# Side-chain replacements in a nanobody against toxin RelE

The target is toxin RelE: MREISVNPAFLRDVKRLKQKHYDMGLLVEVQAVLRRNDRTLLAGRYRDHQLKGNLRGFRELHIQGDWLLVYRVEGEHVTLARTGTHDGLL

The starting nanobody, numbered sequentially along its chain, is: QLQLVESGGGLVQAGGSMRLSCAASGTYDLYAMGWHRQAPGKQRELVAMISDGKTYYDDSVKGRFTISRDNTKNTVYLQMNSLKVEDTAVYYCAATIPSLGFKPYWGQGTQVTVSS

The two are predicted to dock like this:
């Protein structure tokens, strides 16, 4: 199982999403999927993909609708970088 | 050190067009760039965003505004057509950069005024 850590920007994003009443159970669920590295579920349900160019160390997946999760993978370590809809990510 | 330099604002008649530019200084790994706007008495709102080759628009500007990126100059453009009085606002360029902690960085803003 991979180790998951978070950065401060992710924590601010989560606080914002909680205030907007987003389903935090979906966030817990995707973290479990990331921890066990379930590649079939990531590729299918979450449409997980690598970011391009200089961002190749980062991946992006879709939790639900336009709710995104951006994360970095370094070996067996996953760092959650950002999460939210487009107006929360910029 | 990152600087976002906006240009292109001003006064325009309703139905007219205007192009905003925003150049990011340096060689950074840009996750997202785009514009927010803030009209008097209102909250800042996302207008358009480009990230990983995808574009996103607020419904109020869809079909009228086009965002594009010139990666060779680290510059993003907002082409604004069929402008309406309600598009009057200060437009702020924004960027999110992974190597700088994914924090949003803002330009100083440029005034766009649409007169009837």
């Amino acid at each position: 199982m991979r180790e998951i850590s978070v950065n401060p920007a992710f924590l601010r994003d989560v606080k914002r999403l909680k205030q907007k009443h987003y389903d935090m159970g979906l966030l817990v669920e995707v973290q479990a999927v990331l921890r066990r590295n379930d590649r079939t579920l990531l590729a299918g349900r979450y449409r997980d993909h690598q970011l391009k160019g200089n961002l190749r160390g980062f991946r992006e997946l879709h939790i639900q609708g336009d709710w995104l999760l951006v994360y970095r993978v370094e070996g067996e370590h996953v760092t959650l970088a950002r999460t939210g809809t487009h107006d929360g990510l910029l | 050190q990152l600087q976002l330099v906006e240009s292109g604002g001003g006064l325009v008649q309703a139905g007219g067009s205007m192009r905003l530019s925003c150049a990011a200084s340096g060689t950074y790994d840009l996750y997202a760039m785009g514009w927010h706007r803030q009209a008097p008495g209102k909250q800042r709102e996302l207008v358009a965003m480009i990230s990983d080759g995808k574009t996103y628009y607020d419904d109020s500007v869809k079909g009228r505004f086009t965002i594009s990126r010139d990666n060779t100059k680290n510059t993003v453009y907002l082409q604004m057509n069929s402008l309406k009085v309600e598009d009057t606002a200060v437009y702020y360029c924004a960027a999110t950069i992974p190597s700088l902690g994914f924090k949003p960085y803002w330009g100083q803003g440029t005034q766009v005024t649409v007169s009837s």

All structures and outcomes here are computed, with effects on binding predicted from modelled interfaces rather than measured.

## Trial 1: M49W

M49, in the nanobody's CDR2, rests against H86 and L90 of the target. With tryptophan in its place, the variant ranks worse, and the starting sequence remains the working design.

The variant cannot be placed reliably on RelE, so its contacts are unknown. A broad, rigid indole may be unable to follow a surface that the slender, flexible methionine fits.

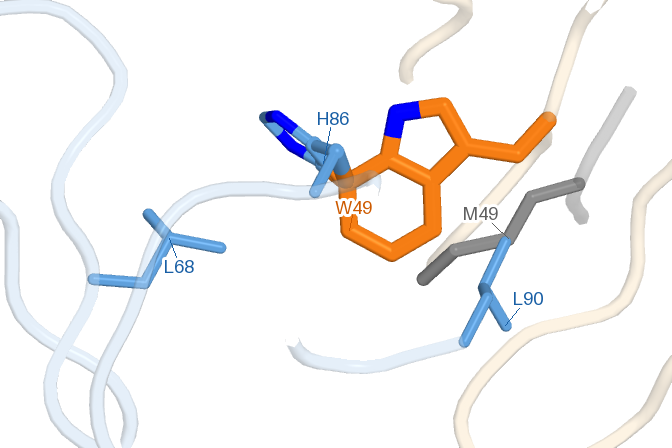
M49W, with the old side chain in gray, the new one in orange, and target residues L68, H86 and L90 in blue. These views use one predicted model apiece and draw its polar contacts as dashes; the discussion ignores those that don't recur across predictions.

## Trial 2: M49K

Lysine replaces the same methionine, bringing a charge beside target H86 and L90. Predicted affinity falls, and M49 stays.

No dependable model of the complex emerges. Lysine resembles methionine in reach and flexibility, so the likely difficulty is its ammonium group, which is costly to strip of water next to a leucine.

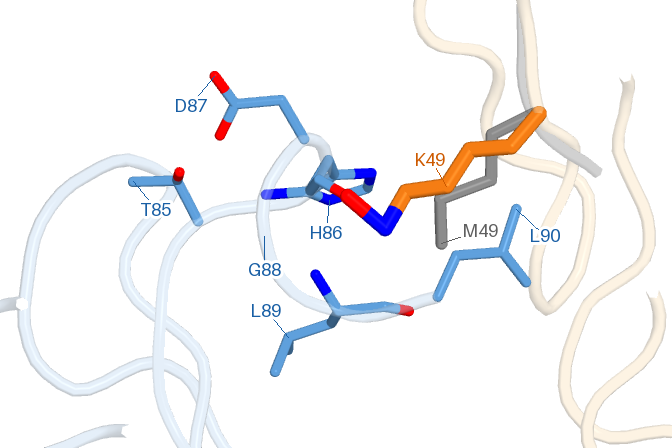
M49K beside the target segment from T85 to L90.

## Trial 3: F102H

F102 in CDR3 lies against target F58, V70, A81 and R82, with a backbone hydrogen bond to R82. Exchanging it for histidine is predicted to weaken binding, so the working design is unchanged.

Where the histidine would sit is uncertain. Its ring is smaller and more polar than phenylalanine's, and probably covers this largely nonpolar patch less well.

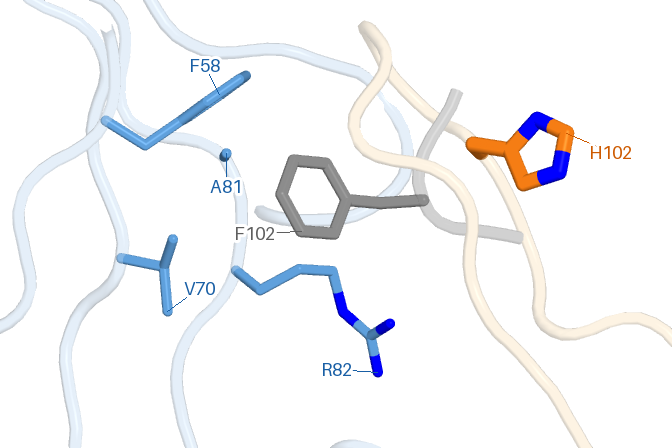
F102H, laid onto the earlier design's pose, with target F58, V70, A81 and R82.

## Trial 4: G34V

G34 in CDR1 only grazes target L90. Valine, which adds a branched side chain where there was none, is predicted to be harmful and is not kept.

The modelling does not settle on a binding arrangement. Glycine's slight contact need not mean there is space to fill: the absence of a side chain may be what leaves room for L90.

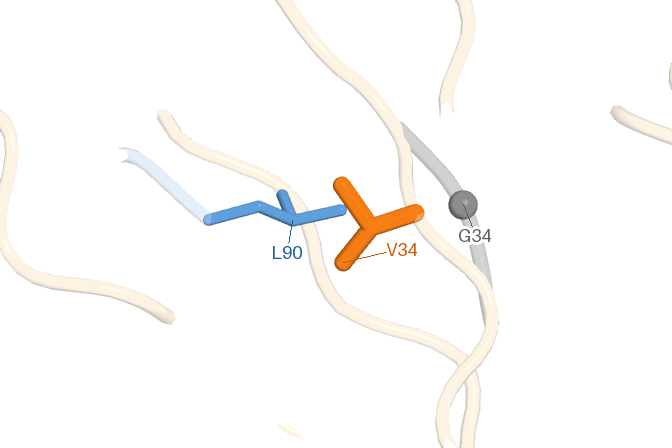
G34V, superimposed on the earlier design's pose, next to target L90.

## Trial 5: G34Y

Tyrosine now takes the place of G34, at the edge of target L90. This variant ranks worse than the working design, which retains glycine.

Its contacts cannot be assigned with confidence. Valine and tyrosine differ in shape and polarity but both add bulk, which suggests crowding, either against the target or within the nanobody.

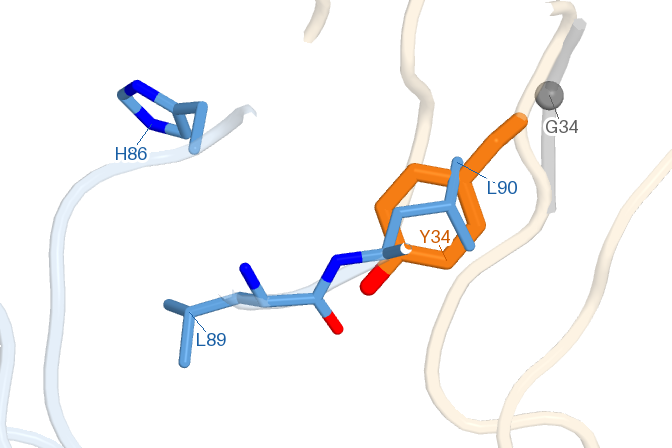
G34Y, laid onto the earlier design's pose, with target H86, L89 and L90.

## Trial 6: F102Y

This replacement adds a hydroxyl to the CDR3 ring that meets target F58, V70, A81 and R82. Predicted affinity falls, and the tyrosine is set aside.

The modelled complex is too uncertain to show what the hydroxyl does. It may point into nonpolar surroundings, where it would give up water without finding a hydrogen-bond partner.

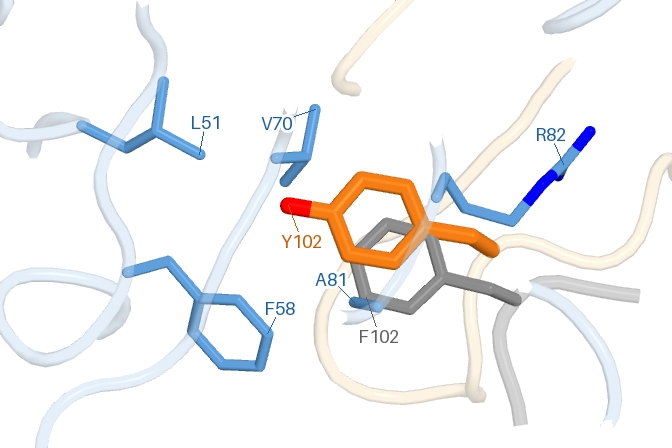
F102Y among target L51, F58, V70, A81 and R82.

## Trial 7: Y56H

Y56 in CDR2 leans on target H86. Histidine at this position is predicted to weaken binding, and the working design keeps its tyrosine.

There is no trustworthy placement from which to read new contacts. The smaller imidazole plausibly offers H86 less surface to lie against than the phenol ring does.

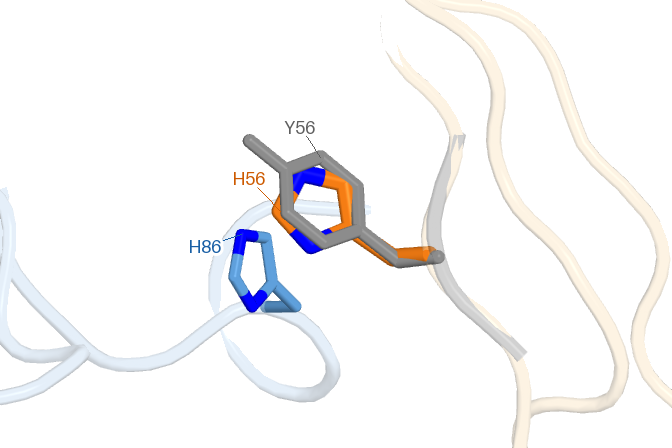
Y56H, overlaid on the earlier design's pose, beside target H86.

## Trial 8: P98L

P98 in CDR3 touches target L55 and F58. Changing it to leucine gives a variant that ranks worse, so proline remains.

The bound geometry is unresolved. Leucine is nonpolar enough for these neighbours, so shape is the more likely cause: proline restricts the backbone and may hold CDR3 in a useful conformation, whereas leucine is both freer and bulkier.

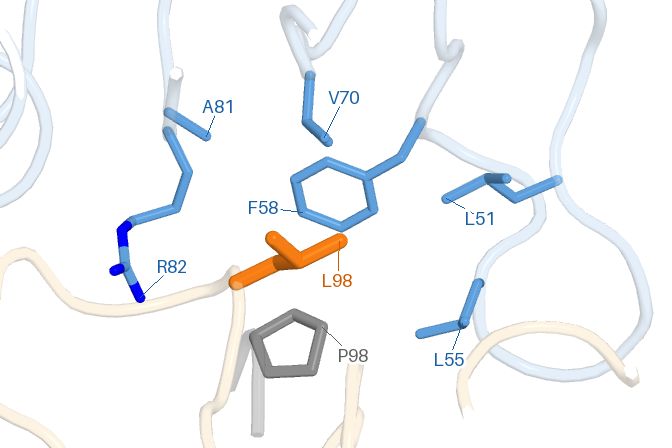
P98L with target L51, L55, F58, V70, A81 and R82.

## Trial 9: T96V

T96 in CDR3 forms a hydrogen bond to the backbone of target L89. Valine has nearly the same shape, with a methyl in place of the hydroxyl. Predicted affinity rises, and T96V enters the working design.

The hydrogen bond is gone, and V96 instead nestles against target L90. A hydrogen bond at an interface must first repay the loss of bonds to water, so a well-fitted nonpolar contact may be worth more here.

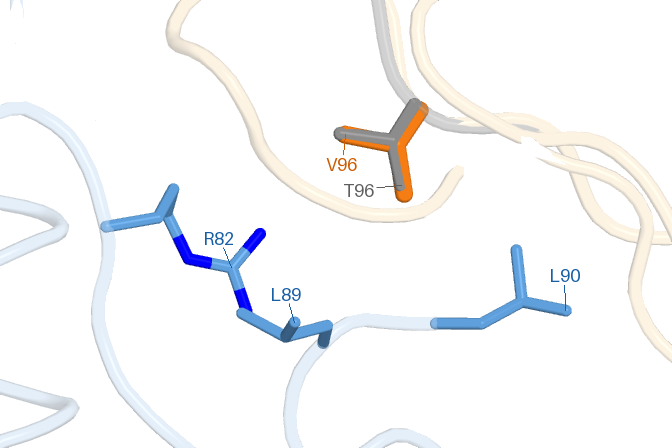
T96V near target R82, L89 and L90.

## Trial 10: F102W

In the design carrying V96, tryptophan replaces F102, whose neighbours on the target are F58, V70, A81 and R82. The replacement is predicted to strengthen binding and is carried forward.

W102 preserves those contacts and the backbone hydrogen bond to R82, and also reaches target A9. The indole probably succeeds by spreading a larger, mostly nonpolar face over the patch, whereas histidine and tyrosine add polarity without extending the ring system.

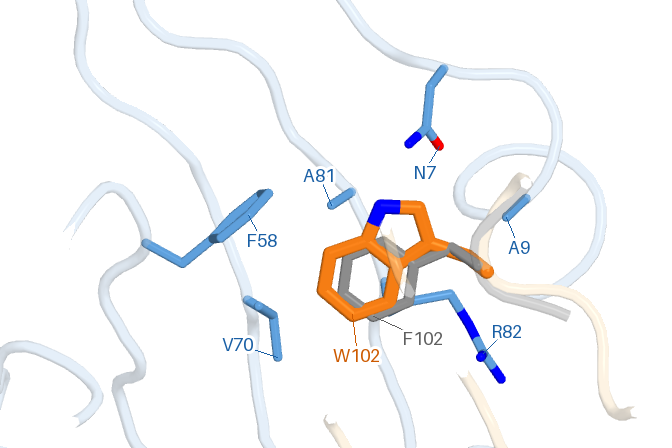
F102W with target N7, A9, F58, V70, A81 and R82.

## Trial 11: V96L

The nanobody's V96, in contact with target L90, is lengthened to leucine. The variant ranks worse, and valine is retained.

L96 only brushes target R82, L89 and L90, and elsewhere the nanobody's D52 loses its hydrogen bond to the backbone of target K52. The larger side chain thus makes poorer contact. Its different branching may shift the nanobody enough to disturb another part of the interface.

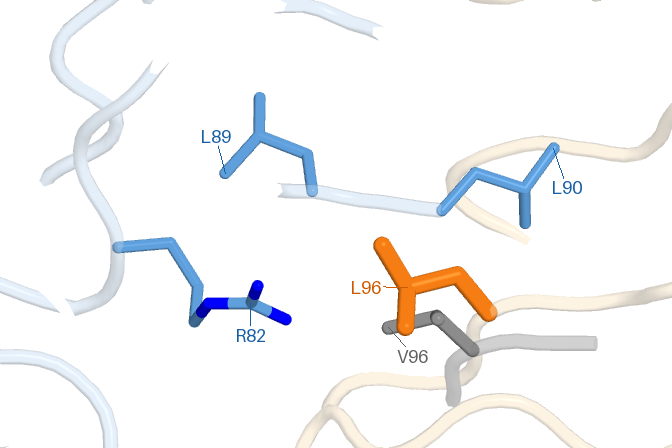
V96L beside target R82, L89 and L90.

## Trial 12: M49K

Lysine is tried at position 49 with V96 and W102 now present, the methionine still lying against target H86 and L90. Predicted affinity falls steeply, and the working design keeps M49.

The variant finds no well-defined position on RelE. As in trial 2, the likely cost is a charge beside L90, which the changes in CDR3 do not appear to relieve.

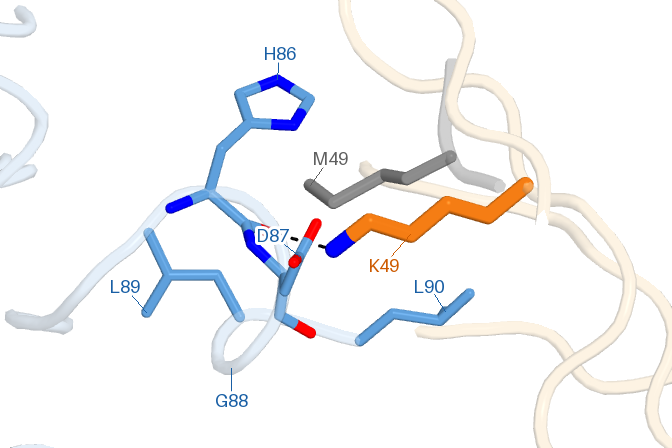
M49K alongside target residues H86 to L90.

## Trial 13: A32Y

A32 in CDR1 makes glancing contact with target L90. Replacing its methyl group with the side chain of tyrosine is predicted to be very harmful, so alanine stays.

No reliable contacts can be described for Y32. The result echoes those at position 34 and suggests that this part of the nanobody has little room for a ring.

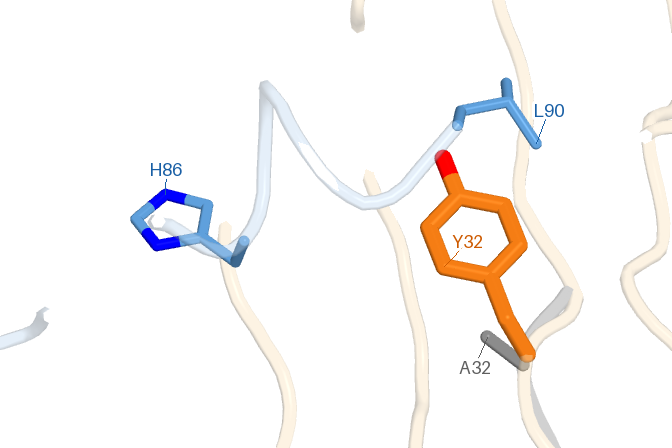
A32Y with target H86 and L90.

## Trial 14: L30I

L30 in CDR1, which lightly touches target L55, becomes its isomer isoleucine. The variant ranks better, and L30I joins T96V and F102W in the working design.

I30 itself still only skims L55. The differences lie elsewhere: the nanobody's D29 gains a hydrogen bond to target N54 and comes to rest against N54 and L55, while its P98 loses contact with L55. Branching closer to the backbone may adjust CDR1 in favour of D29, although the contacts of I30 alone do not explain the gain.

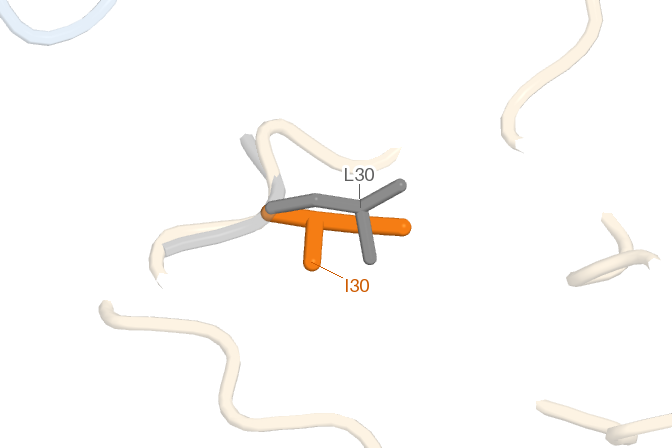
L30I, with no target residue close enough to be drawn.

## Trial 15: Y56S

Serine replaces Y56, removing the CDR2 ring that lies on target H86 while keeping a hydroxyl. The change is predicted to weaken binding and is not adopted.

S56 still touches H86 and even forms a hydrogen bond to it, but the nanobody's framework residue L46 loses its own contact with H86. Together with Y56H, this suggests that tyrosine's size helps to enclose the target histidine, and that a new hydrogen bond does not make up for it.

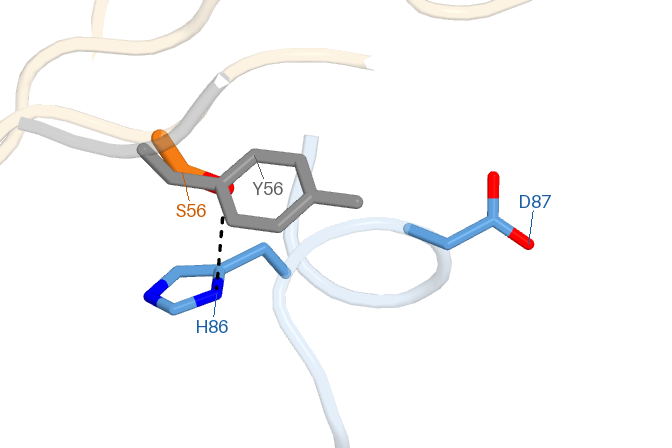
Y56S near target H86 and D87.

## Trial 16: M49K

With I30 also in place, the nanobody's M49 is again exchanged for lysine at its contact with target H86 and L90. The variant ranks far worse, and methionine is kept.

This time the contacts can be read: K49 lies against L90 and makes a hydrogen bond to the backbone of H86. A neutral backbone partner probably compensates poorly for partly burying a charge, which would fit the outcome of M49K in every background tried.

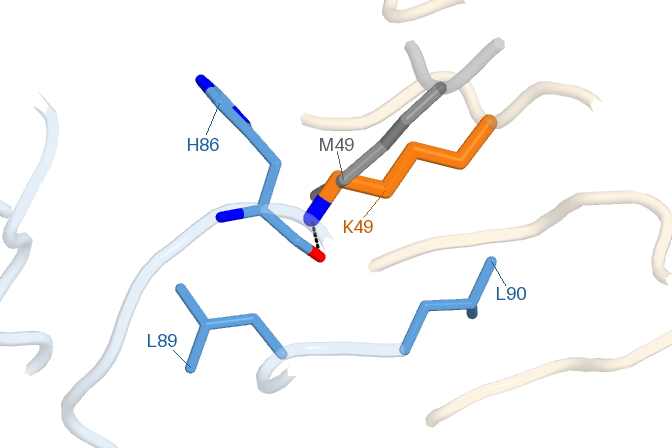
M49K with target H86, L89 and L90.

## Trial 17: G34F

Phenylalanine is introduced at G34, the CDR1 residue in marginal contact with target L90. Predicted affinity falls sharply, leaving the working design as it is.

The variant's placement is unreliable. Since phenylalanine lacks tyrosine's hydroxyl and is still disfavoured, volume is the simplest explanation for the valine, tyrosine and phenylalanine results alike.

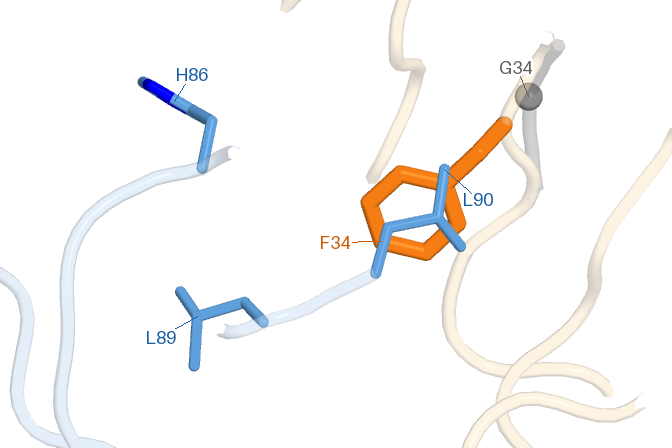
G34F, laid onto the earlier design's pose, with target H86, L89 and L90.

## Trial 18: A94V

A94, at the base of CDR3, sits against target L90. Enlarging it to valine is predicted to weaken binding greatly, and alanine remains.

No convincing bound structure is obtained. Valine serves well at position 96, where it replaces a residue of similar size. Here it adds two methyl groups to a contact that is probably already snug.

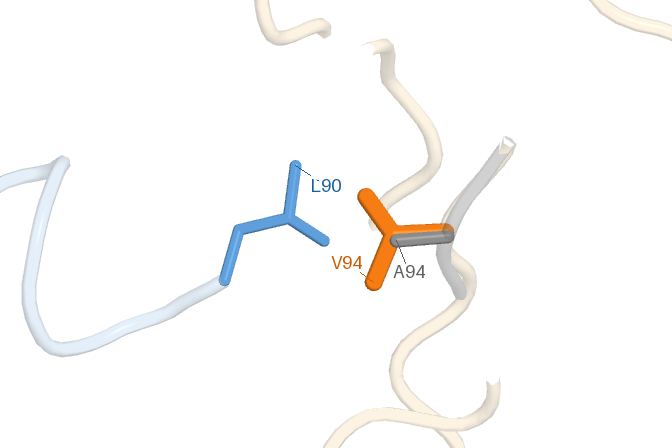
A94V, superimposed on the earlier design's pose, beside target L90.

## Trial 19: W102E

W102 in CDR3 spans target A9, F58, V70, A81 and R82, with a backbone hydrogen bond to R82. With glutamate in its place, the variant ranks far worse, and tryptophan is retained.

Glutamate could in principle pair with R82, but the model is too uncertain to support such a salt bridge. Losing the aromatic face and setting a charge against nonpolar residues probably outweigh any attraction.

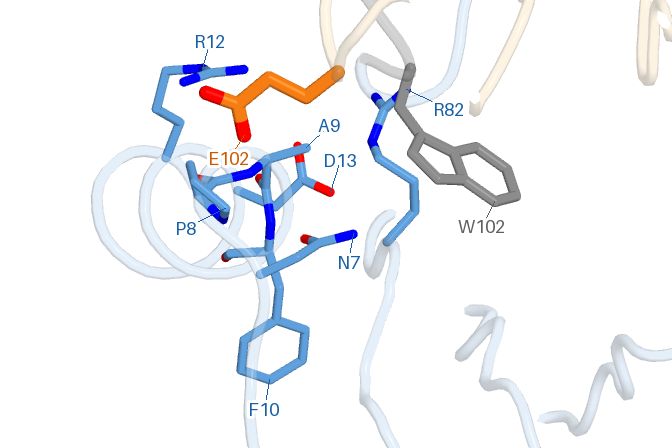
W102E, overlaid on the earlier design's pose, with target residues including N7, A9, R12 and R82.

## What RelE wants from a binder

The best design overall carries L30I/T96V/F102W. It ranks far better than the start, and its interface is predicted with confidence.

Its sequence is: QLQLVESGGGLVQAGGSMRLSCAASGTYDIYAMGWHRQAPGKQRELVAMISDGKTYYDDSVKGRFTISRDNTKNTVYLQMNSLKVEDTAVYYCAAVIPSLGWKPYWGQGTQVTVSS

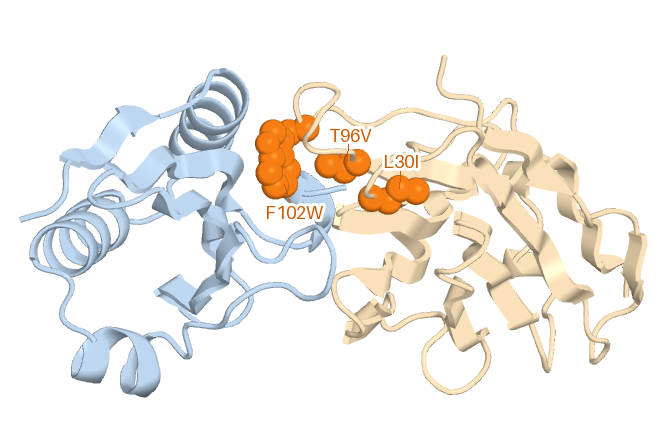
The whole final complex, with RelE in pale blue, the nanobody in pale orange, and the side chains of L30I/T96V/F102W as orange spheres.

The predictions favour a close, largely nonpolar fit around target L90, supplied by the nanobody's H36, M49, A94 and V96. Among the residues tried, position 49 prefers flexible, uncharged methionine, and position 96 prefers compact valine. Positions 32, 34 and 94 do best left small. Nearby, target H86 is flanked by the nanobody's L46, M49 and Y56, with the full tyrosine ring preferred at 56.

The target patch formed by A9, F58, V70, A81 and R82 favours a large, mostly nonpolar aromatic at nanobody position 102, best met by tryptophan. Proline is preferred to leucine at position 98, beside target F58.

Polar contacts complete the modelled interface. On the nanobody side, D29, Y31, D52 and K54 form hydrogen bonds to target N54, E60, the K52 backbone and H49, respectively, and K54 also forms a salt bridge with E60. None of these nanobody residues is varied, so their individual worth is untested, though isoleucine at 30 may help to position D29.

The predictions argue against extra bulk around target L90, a charge at nanobody position 49 or 102, histidine or tyrosine at 102, and giving up a well-fitted contact for the sake of a hydrogen bond.